A patch crowded with carboxylates is a hard surface to bind, because each one that leaves water needs a hydrogen bond or a positive charge in return. This site on an acyl carrier protein from Actinomycetes also mixes in nonpolar side chains, so an antibody Fv must suit both kinds of chemistry.

Target: MAHMTVDDVRRILVECAGVDDSIDITGDISDRPFDELGYDSLALMESAAQIKQEFGVVVPDDELVEVETPRALIDLVNGLVTEAAAA

Starting design: VH: QVQLVQSGAEVKKPGASVKVSCKASGYIFTVLSLHWVRQAPGQGLEWMGRIRVGDGKTKYAPRLQDRVTMTRDTSTSTVYMELSSLRSEDTAVYYCARLLGGDELGLAVWGQGTTVTVSS VL: DVVMTQSPLSLPVTLGQPASISCKSSQSVYLFDGYTFLNWFQQRPGQSPRRLIYKGSNRASGVPDRFSGSGSGTDFTLKISRVEAEDVGVYYCMQSLQSSNTFGQGTRLEIK

All structures and changes in binding described here are computed predictions, with no laboratory measurement behind them. Binder residues are marked VH or VL, and numbering is sequential along each chain.

Problem: The starting design is the current lead. What happens when VH Ser33 changes to Tyr?

Solution: The variant scores far below the lead. Serine hydrogen-bonds to target Glu63 through both backbone and side chain, whereas the tyrosine variant has no reliable pose. The ring is probably too large to preserve that arrangement.

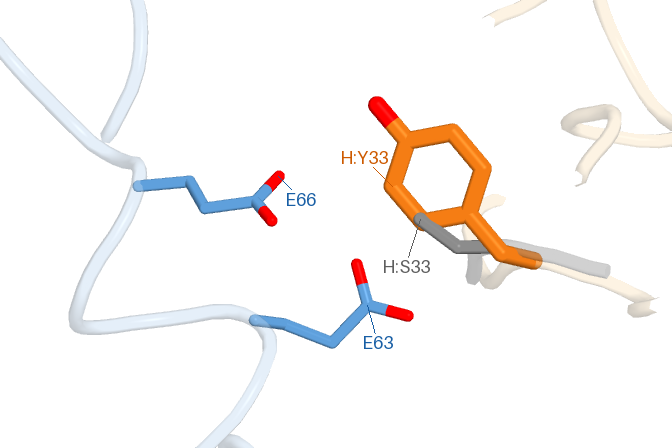
VH Ser33 to Tyr, with the old side chain in gray, the new one in orange, and target Glu63 and Glu66 in blue. Here and below, any dashes link polar atoms that lie close in one sampled model; the text follows the consensus of the predictions, so the two can differ.

Problem: How do VH Ser33 to Arg, Arg50 to Lys and Leu105 to His fare together?

Solution: Predicted affinity falls sharply. The original residues hydrogen-bond to target Glu63, form a salt bridge with Glu66, and rest on Val58 and Pro60, respectively. The variant cannot be placed with confidence, and no single substitution can be blamed.

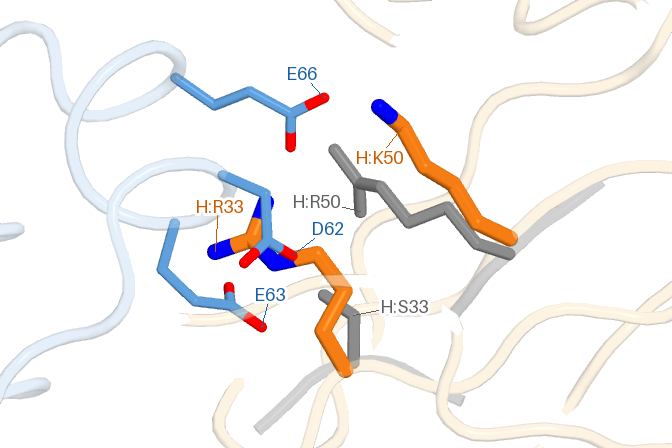
VH Ser33 to Arg and Arg50 to Lys, laid onto the earlier pose near target Asp62, Glu63 and Glu66.

Problem: What follows from VH Val31 to Glu, VH Ser33 to His and VL Tyr35 to Ile?

Solution: They are predicted to destabilize the complex greatly. In the lead, valine lies against target Leu76, Gly79 and Glu83, serine holds Glu63, and tyrosine covers Met45. The new pose is uncertain, though an added carboxylate near target Glu83 could be repelled.

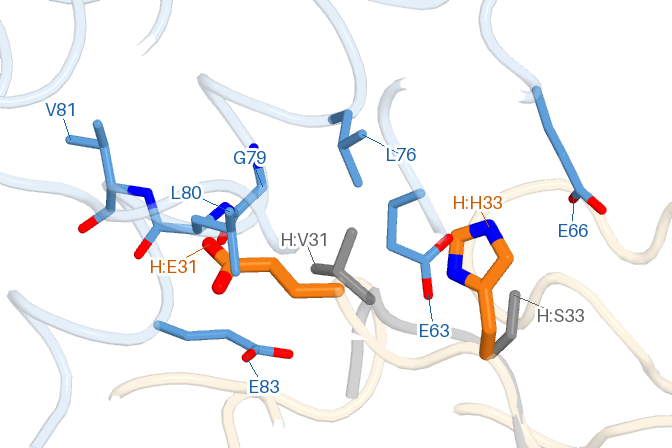
VH Val31 to Glu and Ser33 to His, laid onto the earlier pose near target Glu63, Leu76 and Glu83.

Problem: Where does a variant with VH Thr30 to His, Leu100 to Lys and Gly101 to Ile rank?

Solution: It scores far below the current lead. Threonine hydrogen-bonds to target Glu83, while the leucine and the glycine backbone engage target Asp62. Without a dependable new pose, the cause stays unresolved.

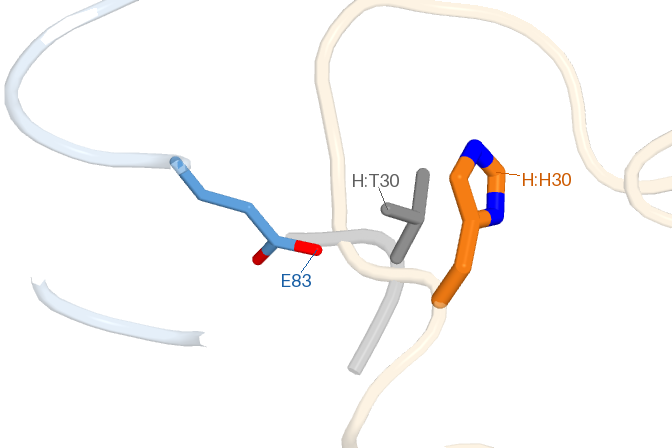
VH Thr30 to His beside target Glu83.

Problem: What does VH Leu32 to Phe do alone?

Solution: Predicted affinity falls steeply. Leucine sits among target Pro60, Glu63 and Leu80, and with phenylalanine no convincing pose emerges. Both are nonpolar, so size or shape probably matters here.

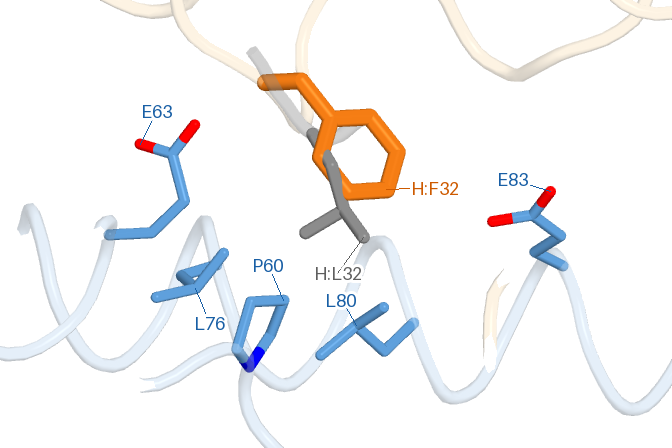
VH Leu32 to Phe among target Pro60, Glu63 and Leu80.

Problem: How does the complex respond to VH Ser33 to Arg with Gly101 to Lys?

Solution: The pair is predicted to destabilize it severely. Two small residues that hydrogen-bond to target Glu63 and Asp62 become long cations, and the pose becomes uncertain. Complementary charge alone is apparently insufficient, perhaps for lack of room.

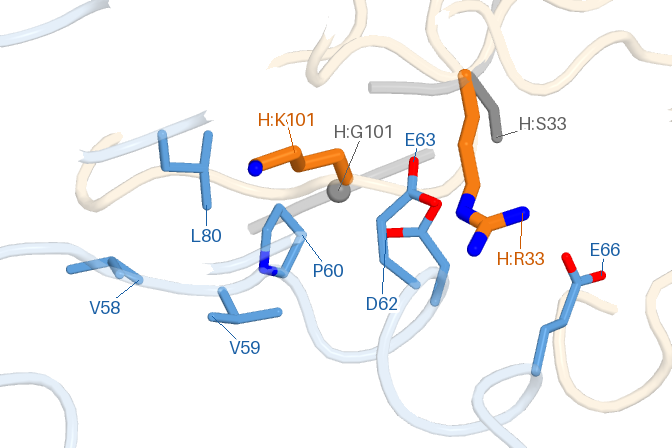
VH Ser33 to Arg and Gly101 to Lys, laid onto the earlier pose near target Asp62 and Glu63.

Problem: What is the effect of VH Ile28 to His, Leu32 to Met and Lys59 to Tyr?

Solution: This variant scores far below the lead and lacks a trustworthy pose. Isoleucine only grazes target Glu83 and lysine has no lasting contact, so replacing the well-packed leucine is a plausible but unproven cause.

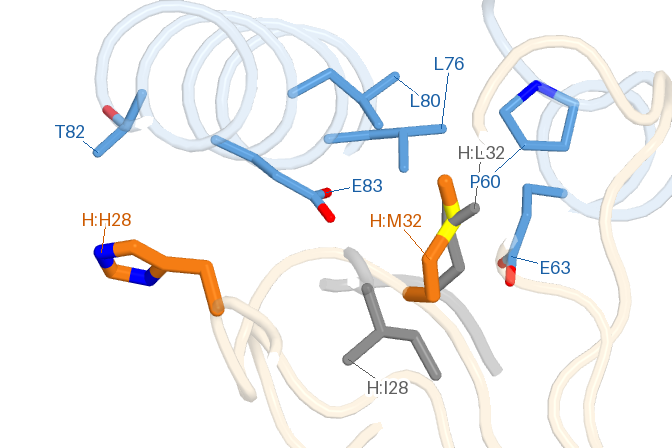
VH Leu32 to Met and Ile28 to His near target Pro60, Leu80 and Glu83.

Problem: How do VH Gly54 to Ser and Leu105 to Ser fare?

Solution: Predicted affinity rises sharply, and this variant becomes the current lead. VH Ser54 settles against target Asp75 and Leu76, where glycine makes no steady contact, while VH Ser105 gives up leucine's packing on target Val58 and Pro60. Elsewhere, VH Arg52 reaches target Leu76, VH Asp55 nears the like-charged target Asp75, and VH Arg98 loses its salt bridges to target Asp62 and Glu63. The new packing may outweigh these costs, but neither substitution is tested alone.

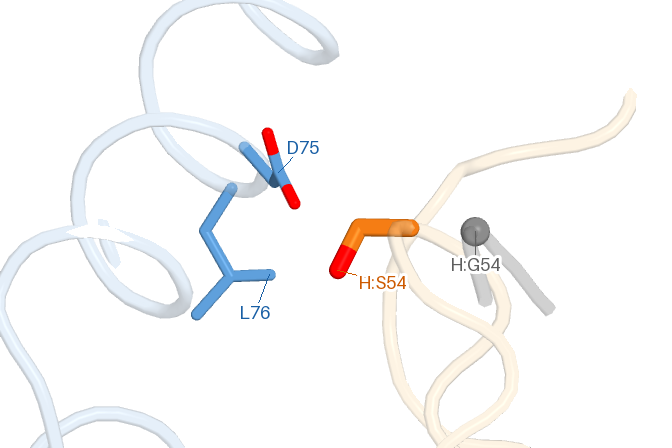
VH Gly54 to Ser beside target Asp75 and Leu76.

Problem: What does VL Asn101 to Lys do to this lead?

Solution: Predicted affinity is essentially unchanged, so the lead stays. Lysine forms a salt bridge with target Glu66, which asparagine only brushes. The cost of taking both charges out of water may cancel the gain.

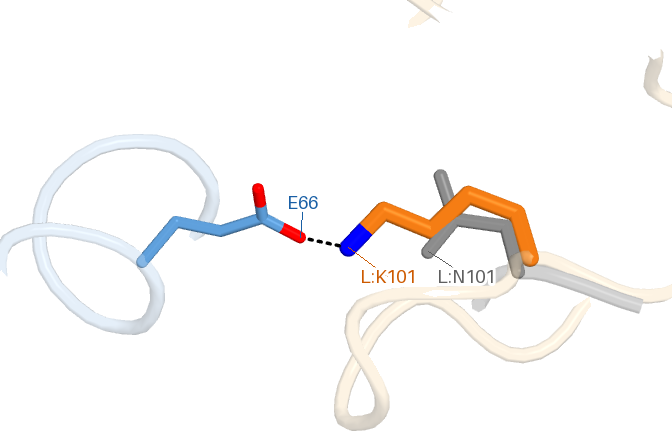
VL Asn101 to Lys beside target Glu66.

Problem: What happens when VL Phe32 changes to Gly?

Solution: The substitution is predicted to stabilize the complex and is carried forward. Phenylalanine covers target Leu42 and Met45, whereas glycine hardly reaches Leu42. However, VL Leu31 and Asp33 now meet that leucine, although the aspartate also approaches the like-charged target Glu46. Removing the ring may let the loop settle closer.

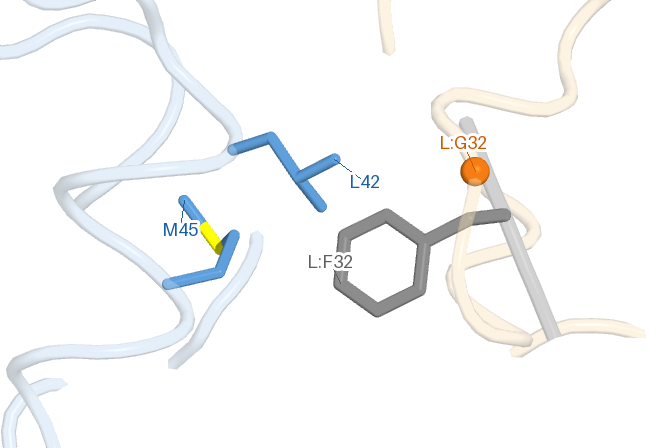
VL Phe32 to Gly near target Leu42 and Met45.

Problem: Where does VH Leu100 to Asn with VL Ser96 to Trp rank?

Solution: It scores below the current lead. Asparagine keeps leucine's contact with target Asp62, but tryptophan trades serine's hydrogen bond to that residue for packing on it and target Asp61. VH Val31 also loses its backbone bond to target Glu83. These losses may outweigh salt bridges gained elsewhere.

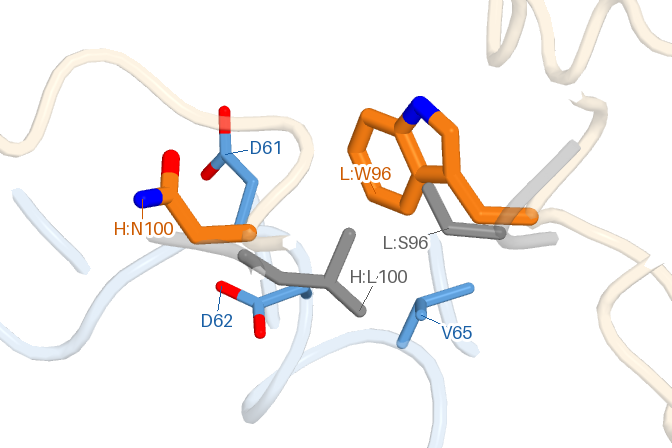
VL Ser96 to Trp and VH Leu100 to Asn near target Asp61, Asp62 and Val65.

Problem: What follows from VH Arg52 to Tyr, VH Gly101 to His and VL Tyr35 to Ile?

Solution: Predicted affinity falls a long way. VH Tyr52 still hydrogen-bonds to target Glu66 but lacks arginine's salt bridge to Glu68 and packing on Leu76. VL Ile35 keeps target Met45 but loses Leu42 and Asp61, while histidine, like glycine, makes little contact. Either set of losses could contribute.

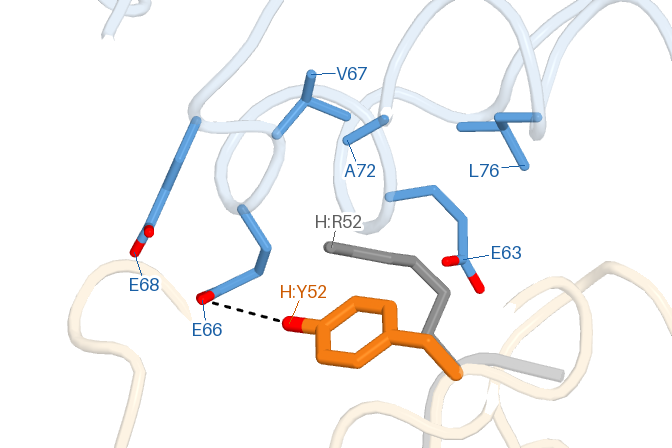
VH Arg52 to Tyr near target Glu66, Glu68 and Leu76.

Problem: How do VH Glu104 to Ile and VL Phe37 to Tyr affect the complex?

Solution: They are predicted to destabilize it greatly, and no reliable pose results. The glutamate only skims target Val58, whereas phenylalanine lies against target Asp61, Asp62 and Val65. An added hydroxyl might crowd that spot, though the two effects cannot be separated.

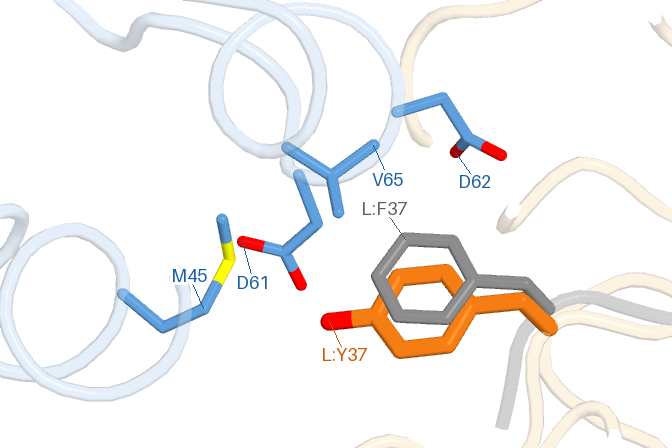
VL Phe37 to Tyr, laid onto the earlier pose near target Asp61, Asp62 and Val65.

Problem: What does VH Gly101 to Ser do alone?

Solution: It scores level with the current lead, which is retained. Glycine now only grazes target Pro60 and Asp62, and serine grazes Pro60, so a small side chain seems tolerated.

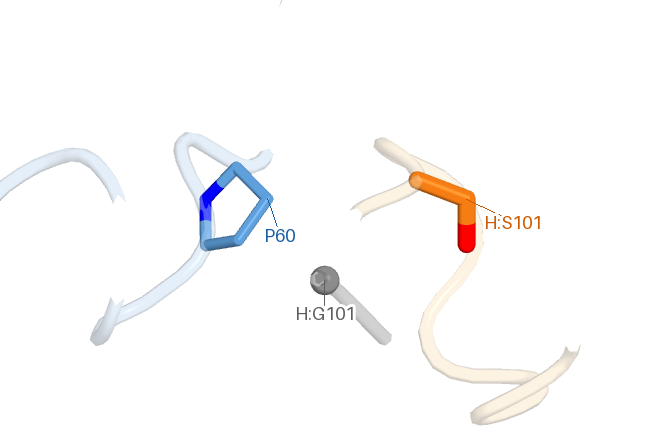
VH Gly101 to Ser near target Pro60, with the old binder laid onto the new pose.

Problem: What happens when VH Gly101 to Ser, VL Tyr35 to Phe and VL Asn101 to Lys are combined?

Solution: Predicted affinity rises, and all three are carried forward. Phenylalanine keeps tyrosine's contacts with target Leu42, Met45 and Asp61, lysine pairs with target Glu66, and serine stays peripheral. VL Arg51 gains a salt bridge to target Asp62, and VL Asp33 leaves both target Leu42 and the like-charged Glu46. The serine and lysine substitutions each change little alone, but phenylalanine is never isolated, so the gain may come from it or from the combination.

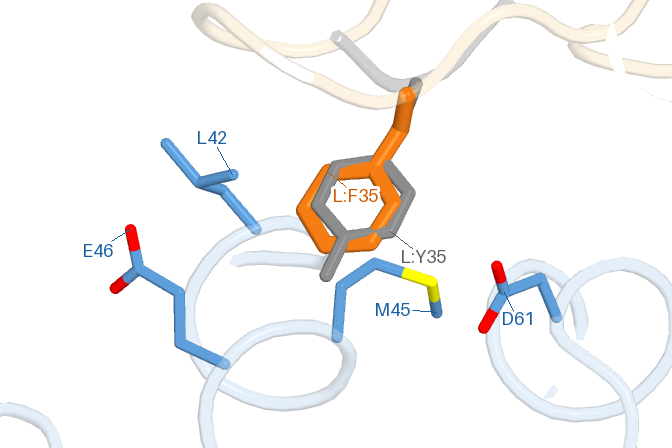
VL Tyr35 to Phe near target Leu42, Met45, Glu46 and Asp61.

Problem: How does a variant with VH Leu32 to Phe, VH Lys57 to Thr and VL Phe35 to Ile compare?

Solution: It scores far below the lead. VH Phe32 loses target Pro60, VL Ile35 loses target Leu42, and VH position 57 makes no steady contact either way. VH Arg52 also releases target Glu68 and Leu76. This fits the result for VH Leu32 to Phe alone, without clearing the other substitutions.

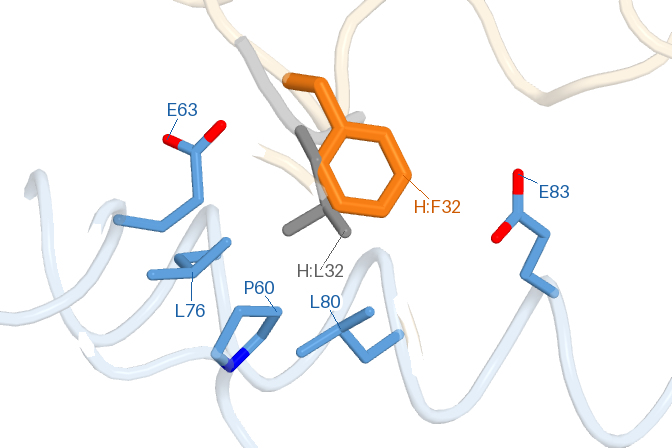
VH Leu32 to Phe near target Pro60, Glu63, Leu76 and Leu80.

The best design overall carries VH Gly54 to Ser, Gly101 to Ser and Leu105 to Ser, with VL Phe32 to Gly, Tyr35 to Phe and Asn101 to Lys. It scores far above the start, and its interface is confidently predicted.

Final design: VH: QVQLVQSGAEVKKPGASVKVSCKASGYIFTVLSLHWVRQAPGQGLEWMGRIRVSDGKTKYAPRLQDRVTMTRDTSTSTVYMELSSLRSEDTAVYYCARLLSGDESGLAVWGQGTTVTVSS VL: DVVMTQSPLSLPVTLGQPASISCKSSQSVYLGDGFTFLNWFQQRPGQSPRRLIYKGSNRASGVPDRFSGSGSGTDFTLKISRVEAEDVGVYYCMQSLQSSKTFGQGTRLEIK

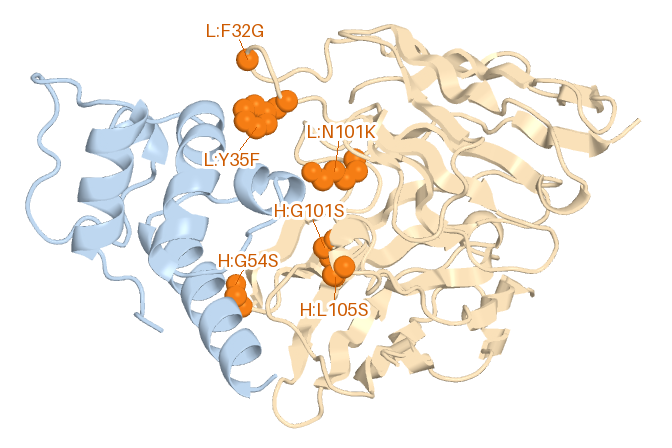
The final complex, with the target in pale blue, the binder in pale orange and side chains that differ from the start as orange spheres.

The predictions favor giving the target's carboxylates partners that fit. Small hydroxyl residues at VH 30, VH 33 and VL 96 hydrogen-bond to target Glu83, Glu63 and Asp62, respectively. Cations supply salt bridges: VH Arg50 and VL Lys101 to target Glu66, VH Arg52 to target Glu68, VL Lys55 to target Asp61, and VL Arg51 to target Asp62.

For packing, they favor aliphatic VH Val31 and Leu32 around target Leu80, and aromatic VL Phe35 and Phe37 across target Leu42, Met45 and Val65. They also favor glycine at VL 32 and, as a pair, serines at VH 54 and 105. The clearest things to avoid are tyrosine at VH 33 and phenylalanine at VH 32. Other large residues at VH 33, bulk at VH 101 or VL 96, isoleucine at VL 35, tyrosine at VL 37 and loss of VH Arg52 also look unfavorable, though only from combined substitutions.